# Fitting a minibinder to a basic, helical face of a CHAD domain-containing protein

A surface rich in lysine and arginine poses an awkward chemical problem. Its charged groups are comfortable in water, so a binder that covers the nonpolar side chains among them must also make up for the water it displaces. The target here, a CHAD domain-containing protein from an unclassified Lebetimonas, presented such a surface to a 75-residue minibinder. All structures and effects on binding were computed, and none was tested by experiment.

Target sequence: MEFLDNFKSELINTEPENKVSLEKCLQILNETFLDKDDKTLHKIRIEIKKCRYTHPEYEDVLKLIQDNLGKAHDYYNCEKLRKKFNKDTGKVVKKKNKYIKKAEKVREIFVSDIFSV

Starting binder: NEDEELNEEQKMTAEELREEVRSGPVPAELAREFDRAVDRFEAALERRMENGDIDEDELSEPFEVVIDAAERIQQ

Structure prediction before any mutation:
Amino acid sequence: MEFLDNFKSELINTEPENKVSLEKCLQILNETFLDKDDKTLHKIRIEIKKCRYTHPEYEDVLKLIQDNLGKAHDYYNCEKLRKKFNKDTGKVVKKKNKYIKKAEKVREIFVSDIFSV
Amino acid sequence: NEDEELNEEQKMTAEELREEVRSGPVPAELAREFDRAVDRFEAALERRMENGDIDEDELSEPFEVVIDAAERIQQ
Repeated sequence: MEFLDNFKSELINTEPENKVSLEKCLQILNETFLDKDDKTLHKIRIEIKKCRYTHPEYEDVLKLIQDNLGKAHDYYNCEKLRKKFNKDTGKVVKKKNKYIKKAEKVREIFVSDIFSV
Repeated sequence: NEDEELNEEQKMTAEELREEVRSGPVPAELAREFDRAVDRFEAALERRMENGDIDEDELSEPFEVVIDAAERIQQ
């Protein structure tokens, strides 16, 4: 039974949309979030969501990163809306950056743990 | 609470702009469209507050509609 389940999983692995290899997940997480623009961070958040689906052994850490990047994205949307009406953005930009930094802190710890043996 | 702080900021941003749209020289059709977009976003926000686990994409999408409506007002 185990061999058939393994072959079935490998054959089903041609459905790429919500599956990401662990190597690709680690490549994404091996880059700092701090020098990325808001559009890139949104794409990274989407990929991290796929990594959670594919690699449930890392769910807790990846969810924490995704939640902080999600808060940053929501403040970015406030920033965009305020800009269209020429409203002050200082507070929401500061909050956005706070959550990017929180996500970065979790990323640094995760990468350090992976490589500390 | 950090979630409450974010939700309050989103709601305050939307309501501040709704008041500006209502008091300004905005065509009635565009003002109604913006009002409906804000209502839809606030309904989604209320569901998040009730259930506590709405997917972030489910809240971001209604807010993008508010942004699009604002853009149509600004031309």

In the starting model, binder helices 1 and 3 lay against the target's Tyr75, Cys78, Leu81 and Phe85, while acidic binder residues paired with the surrounding positive charges. Each mutant was made from, and compared with, the best design so far, called the incumbent.

## 1. p.Leu17Phe

As a result of p.Leu17Phe, predicted affinity fell. In binder helix 1, Leu17 had rested against target Leu81, Phe85 and Lys87. Phenylalanine kept these neighbors and reached target Arg82, but binder Thr13 lost its hold on that arginine, and binder Arg48 lost its salt bridge to target Asp74. The larger ring may have unsettled nearby interactions. The starting design remained the incumbent.

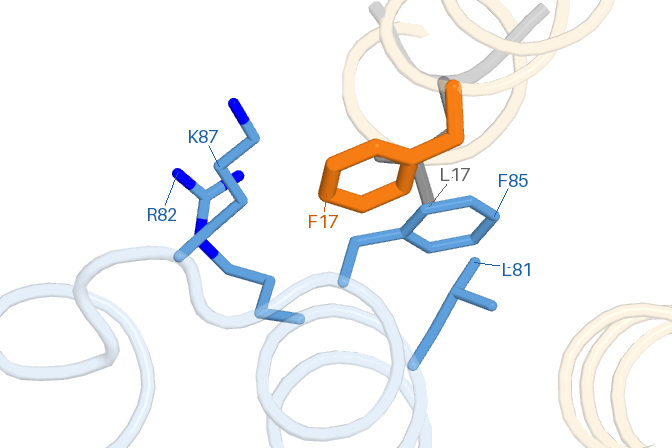
The p.Leu17Phe edit, with the old side chain in gray, the new one in orange, and target Leu81, Arg82, Phe85 and Lys87 in blue. These views use one predicted model apiece and draw its polar contacts as dashes; only those that persist from model to model count as bonds in the text.

## 2. p.Leu6Glu

The p.Leu6Glu edit gave a far worse predicted binder. Leu6, in helix 1, had nestled against target Lys71, Asp74 and Tyr75. The mutant could not be placed reliably on the target, so any explanation is conjecture, but a carboxylate would be costly to bury beside Asp74. Leucine stayed.

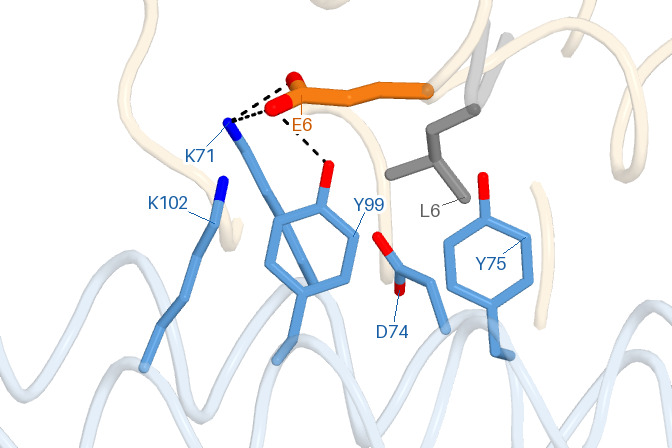
The p.Leu6Glu edit with target Lys71, Asp74, Tyr75, Tyr99 and Lys102.

## 3. p.Glu56Leu, p.Phe63Tyr and p.Ala70Leu

Set against the incumbent, the mutant carrying p.Glu56Leu, p.Phe63Tyr and p.Ala70Leu came out far behind in predicted affinity. Along binder helix 3, Glu56 had touched target Arg45, Phe63 had covered target Asn77, Cys78 and Leu81, and Ala70 had met target Phe85. Added bulk may have spoiled the fit, but no dependable model of the complex emerged and no single edit could be blamed. All were dropped.

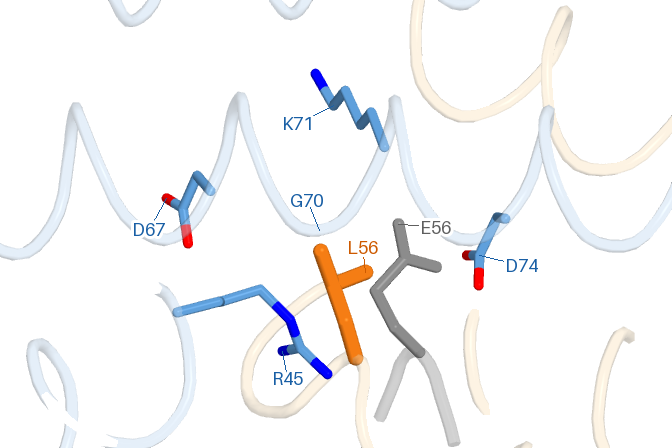
The p.Glu56Leu edit with target Arg45, Asp67, Gly70, Lys71 and Asp74.

## 4. p.Gln10Tyr

The p.Gln10Tyr edit seemed not to matter for predicted binding. Gln10, in helix 1, had lain against target Asp74 and Cys78. Tyrosine preserved that packing and hydrogen-bonded to target Asp74 and Asn77, while binder Asp57 lost its salt bridge to target Lys49. New hydrogen bonds often just replace bonds to water, which may explain the draw. Glutamine was retained.

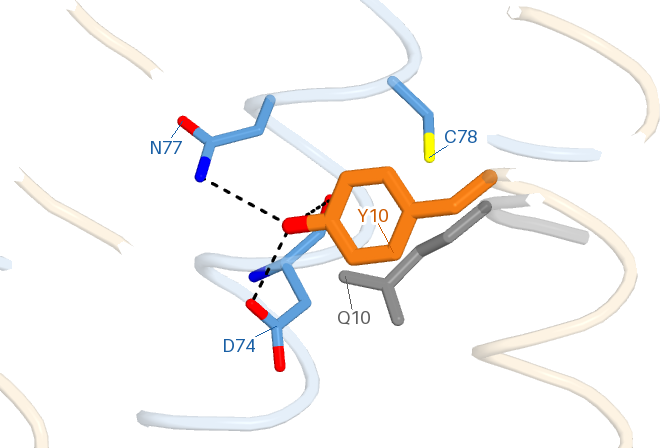
The p.Gln10Tyr edit beside target Asp74, Asn77 and Cys78.

## 5. p.Phe63Met

With p.Phe63Met, predicted affinity rose. Methionine kept this helix 3 position in contact with target Asn77 and Leu81 but gave up Cys78, so the contacts alone did not explain the gain. A flexible, unbranched side chain may have settled more comfortably than a rigid ring. This mutant became the incumbent.

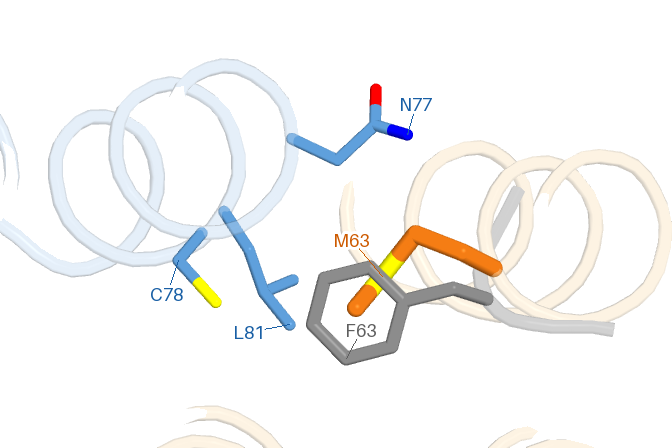
The p.Phe63Met edit with target Asn77, Cys78 and Leu81.

## 6. p.Glu5Asp, p.Leu6Gln and p.Glu9Ala

Together, p.Glu5Asp, p.Leu6Gln and p.Glu9Ala made a much poorer predicted binder. In helix 1, the shorter Asp5 lost the salt bridge to target Lys95. Binder Gln6 hydrogen-bonded to target Asp74 but left Tyr75, while binder Ala9 gave up target Lys91 and Val92 and only grazed Tyr75. Weaker charge pairing and looser cover of the tyrosine may both have contributed. None of the edits was kept.

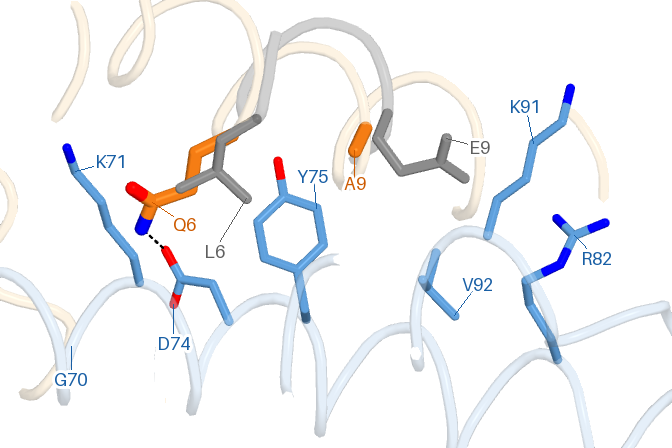
The p.Leu6Gln and p.Glu9Ala edits among target residues including Lys71, Asp74, Tyr75, Lys91 and Val92.

## 7. p.Ala70Val

The p.Ala70Val edit seemed to hurt predicted binding badly. Ala70, in helix 3, had sat against target Phe85, and valine touched target Lys84 as well. Elsewhere some contacts formed, while binder Leu17 parted from target Lys87. These shifts did not readily account for so large a loss. Valine may have been too bulky here, and its branched beta carbon suits helices poorly. Alanine stayed.

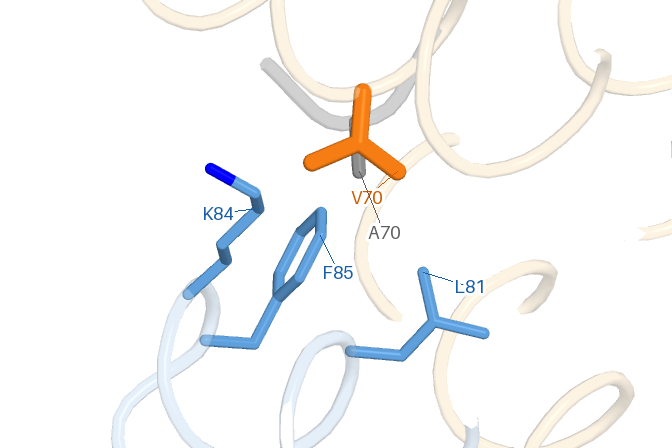
The p.Ala70Val edit beside target Leu81, Lys84 and Phe85.

## 8. p.Glu9Thr

Predicted affinity was neither gained nor lost through p.Glu9Thr. Threonine still met target Tyr75 from helix 1, but lacked the glutamate's contact with target Val92 and its salt bridge to Lys91. That bridge therefore appeared dispensable, as water-exposed ion pairs often are. The incumbent was unchanged.

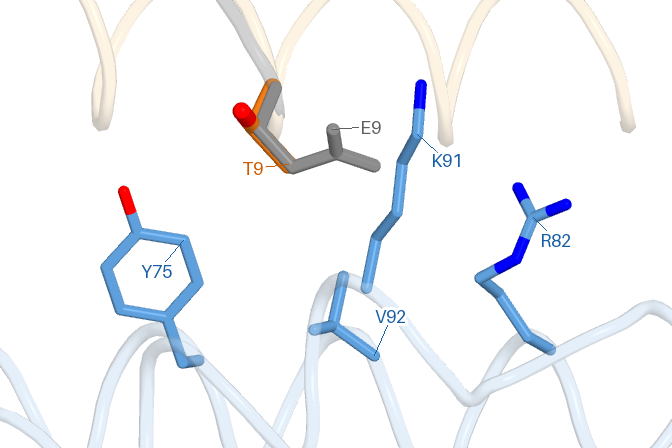
The p.Glu9Thr edit with target Tyr75, Arg82, Lys91 and Val92.

## 9. p.Glu2Ala, p.Glu9Asp and p.Asp57Gly

Combining p.Glu2Ala, p.Glu9Asp and p.Asp57Gly yielded a far worse binder in the model. In helix 1, Ala2 lost the salt bridges to target Lys98 and Lys102, although Asp9 paired with target Lys91 and Lys95. In helix 3, Gly57 lost the bridges to target Arg45 and Lys49. Removing these charges was a plausible cause, as was glycine's tendency to loosen helices, but the effects could not be separated. The set was discarded.

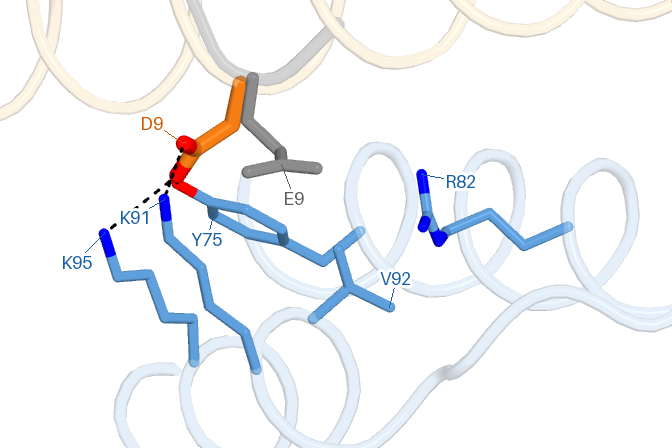
The p.Glu9Asp edit with target Tyr75, Arg82, Lys91, Val92 and Lys95.

## 10. p.Asp53His

The computed affinity of the p.Asp53His mutant came out even with the incumbent's. Asp53, in a binder loop, had paired with target Lys63 while lying near the like charge of target Asp67. Histidine merely brushed Asp67, so losing an attraction and a repulsion together may have canceled out. Aspartate remained.

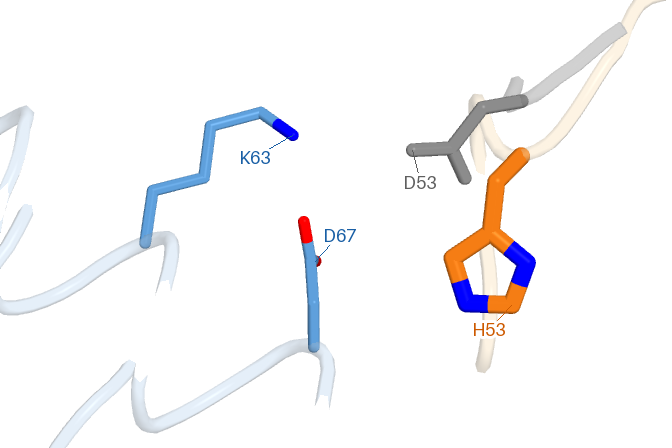
The p.Asp53His edit near target Lys63 and Asp67.

## 11. p.Met63Ile

The p.Met63Ile edit appeared to damage predicted binding severely. Both side chains touched target Asn77 and Leu81, so their partners offered no explanation, though farther along helix 3, binder Gln74 lost contact with target Lys84. Since methionine had also outperformed phenylalanine, shape and flexibility probably mattered more than hydrophobicity alone. Methionine was kept.

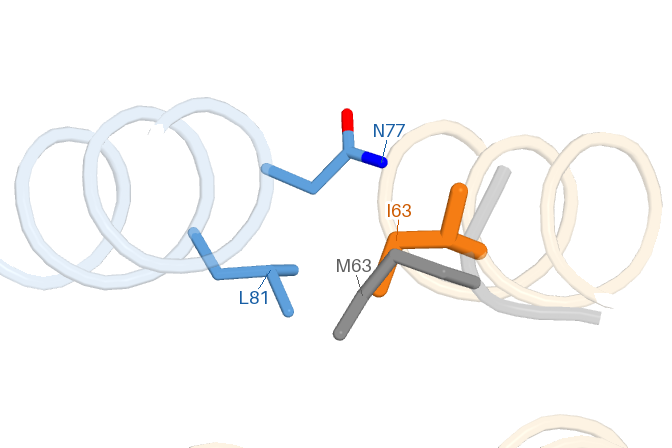
The p.Met63Ile edit beside target Asn77 and Leu81.

## 12. p.Glu16Arg, p.Leu17Tyr and p.Val21Ile

As a result of p.Glu16Arg, p.Leu17Tyr and p.Val21Ile, expected affinity dropped sharply. In helix 1, Arg16 put a positive charge beside target Arg82, where glutamate had formed a salt bridge. Binder Tyr17 also reached Arg82, and binder Ile21 kept valine's contact with target Phe85. As with the earlier ring at position 17, binder Thr13 let go of Arg82. Repulsion and crowding were both possible causes, and the incumbent stood.

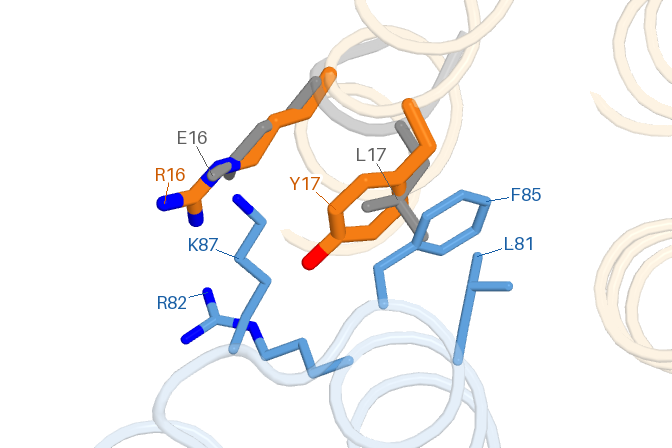
The p.Leu17Tyr and p.Glu16Arg edits with target Leu81, Arg82, Phe85 and Lys87.

## 13. p.Asp3Glu

The p.Asp3Glu edit brought no real change in predicted binding. Asp3, near the start of helix 1, had formed a salt bridge with target Lys71, which the longer glutamate scarcely contacted. That pairing apparently contributed little. The edit was not carried forward.

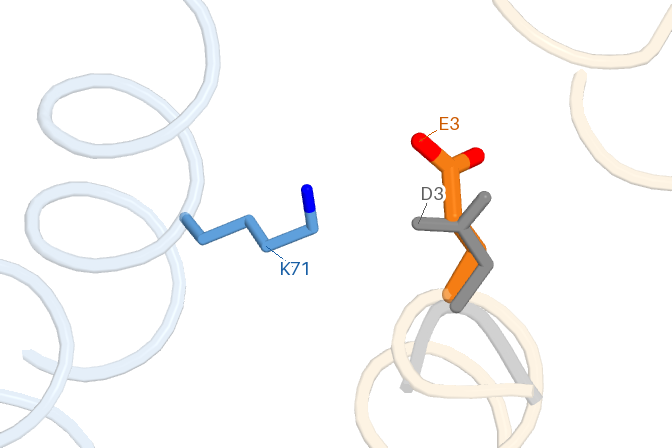
The p.Asp3Glu edit near target Lys71.

## 14. p.Thr13Asp

Against the incumbent, the p.Thr13Asp mutant fell far behind in modeled affinity. Thr13, in helix 1, had fitted against target Cys78, Leu81 and Arg82, hydrogen-bonding to the last. Aspartate made a salt bridge with Arg82 but lost the packing, and binder Glu16 lost its own bridge to that arginine. The binder seemed to have sacrificed nonpolar contact merely to exchange one ion pair for another. The edit was dropped.

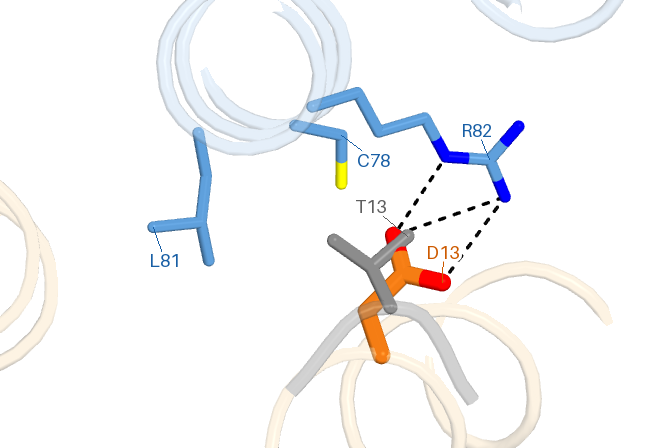
The p.Thr13Asp edit with target Cys78, Leu81 and Arg82.

## 15. p.Met12Arg, p.Thr13Ile and p.Glu71Asp

The combination of p.Met12Arg, p.Thr13Ile and p.Glu71Asp seemed to help predicted binding. In helix 1, Ile13 lay against target Cys78 and Arg82, without threonine's hydrogen bond or its contact with Leu81. Binder Arg12 replaced a residue with no stable target partner and approached the like charge of target Lys91. In helix 3, Asp71 preserved the packing and salt bridge with target Lys84.

The contacts did not make the gain obvious. A more hydrophobic residue beside Cys78 may have helped, but no mutant isolated that edit. All three passed into the new incumbent.

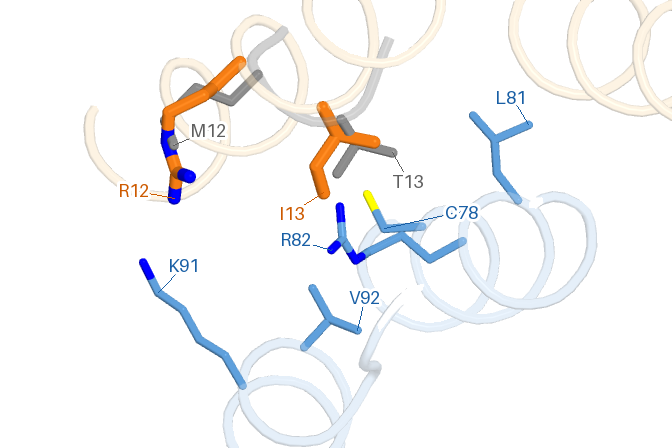
The p.Thr13Ile and p.Met12Arg edits with target Cys78, Leu81, Arg82, Lys91 and Val92.

## 16. p.Ile13Val, p.Glu56Arg and p.Ile67Val

The edits p.Ile13Val, p.Glu56Arg and p.Ile67Val seemed to weaken predicted binding greatly. Binder Val13 still met target Cys78 and Arg82 and added Leu81, while binder Arg56 exchanged a salt bridge with target Arg45 for one with Asp74. In helix 3, Ile67 had spanned target Asn77, Lys80, Leu81 and Lys84, whereas valine reached only Leu81. That shrunken footprint was a reasonable suspect, though untested alone. The incumbent was retained.

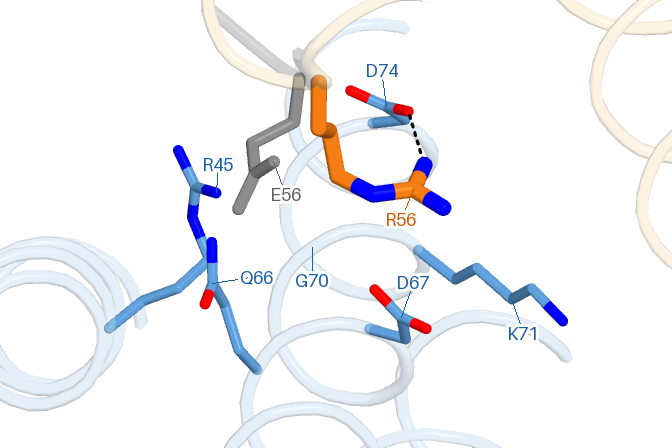
The p.Glu56Arg edit among target residues including Arg45, Gly70, Lys71 and Asp74.

## 17. p.Glu2Met, p.Phe34Trp and p.Ser60Tyr

With p.Glu2Met, p.Phe34Trp and p.Ser60Tyr, much predicted affinity was lost. Binder Glu2 had paired with target Lys98 and Lys102, Phe34 in helix 2 had leaned on target Phe85, and Ser60 in helix 3 had skimmed target His73. The mutant's placement was too uncertain to reveal new contacts, leaving lost charge and added bulk as guesses. None of the edits was adopted.

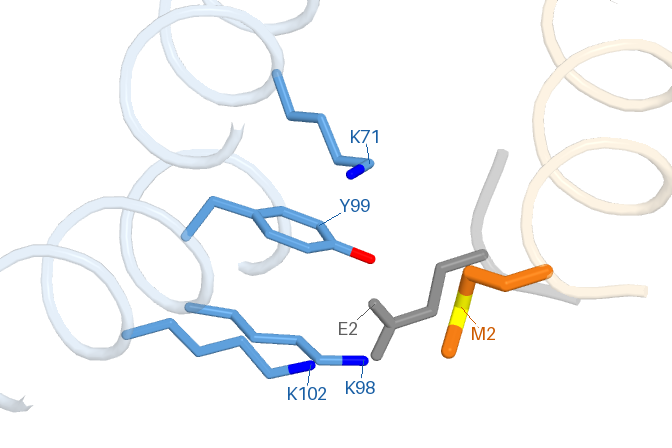
The p.Glu2Met edit, laid onto the earlier design's pose, with target Lys71, Lys98, Tyr99 and Lys102.

## What this target wants from a binder

The best design was mutant 15, carrying p.Met12Arg, p.Thr13Ile, p.Phe63Met and p.Glu71Asp. Its interface was modeled with confidence, and it was predicted to bind far better than the starting design.

Final binder: NEDEELNEEQKRIAEELREEVRSGPVPAELAREFDRAVDRFEAALERRMENGDIDEDELSEPMEVVIDAADRIQQ

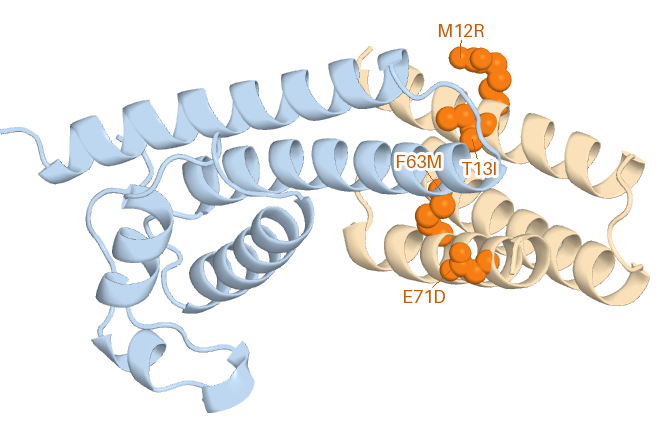
The whole final complex, with the target in pale blue, the binder in pale orange and the side chains that differ from the start as orange spheres.

The predictions favored closely fitted nonpolar side chains along the target helix running through Tyr75, Cys78, Leu81 and Phe85. On the binder, single edits supported leucine at positions 6 and 17, flexible methionine at 63 and small alanine at 70. Isoleucine at 13 and 67 belonged to the best design, although the evidence for each came from combined edits. Binder Val21, Phe34 and Val66 completed the packing.

Around that center, the favored design kept acidic residues at binder positions 2, 5, 16 and 57, facing target lysines and arginines. These were altered only in combinations, each predicted to bind far worse. The salt bridges from binder positions 3, 9 and 53 appeared individually expendable.

The predictions argued against a carboxylate at binder position 6 or 13, an aromatic ring at 17, and beta-branched side chains at 63 or 70. They favored preserving the fit of the nonpolar center over adding a hydrogen bond or salt bridge for its own sake.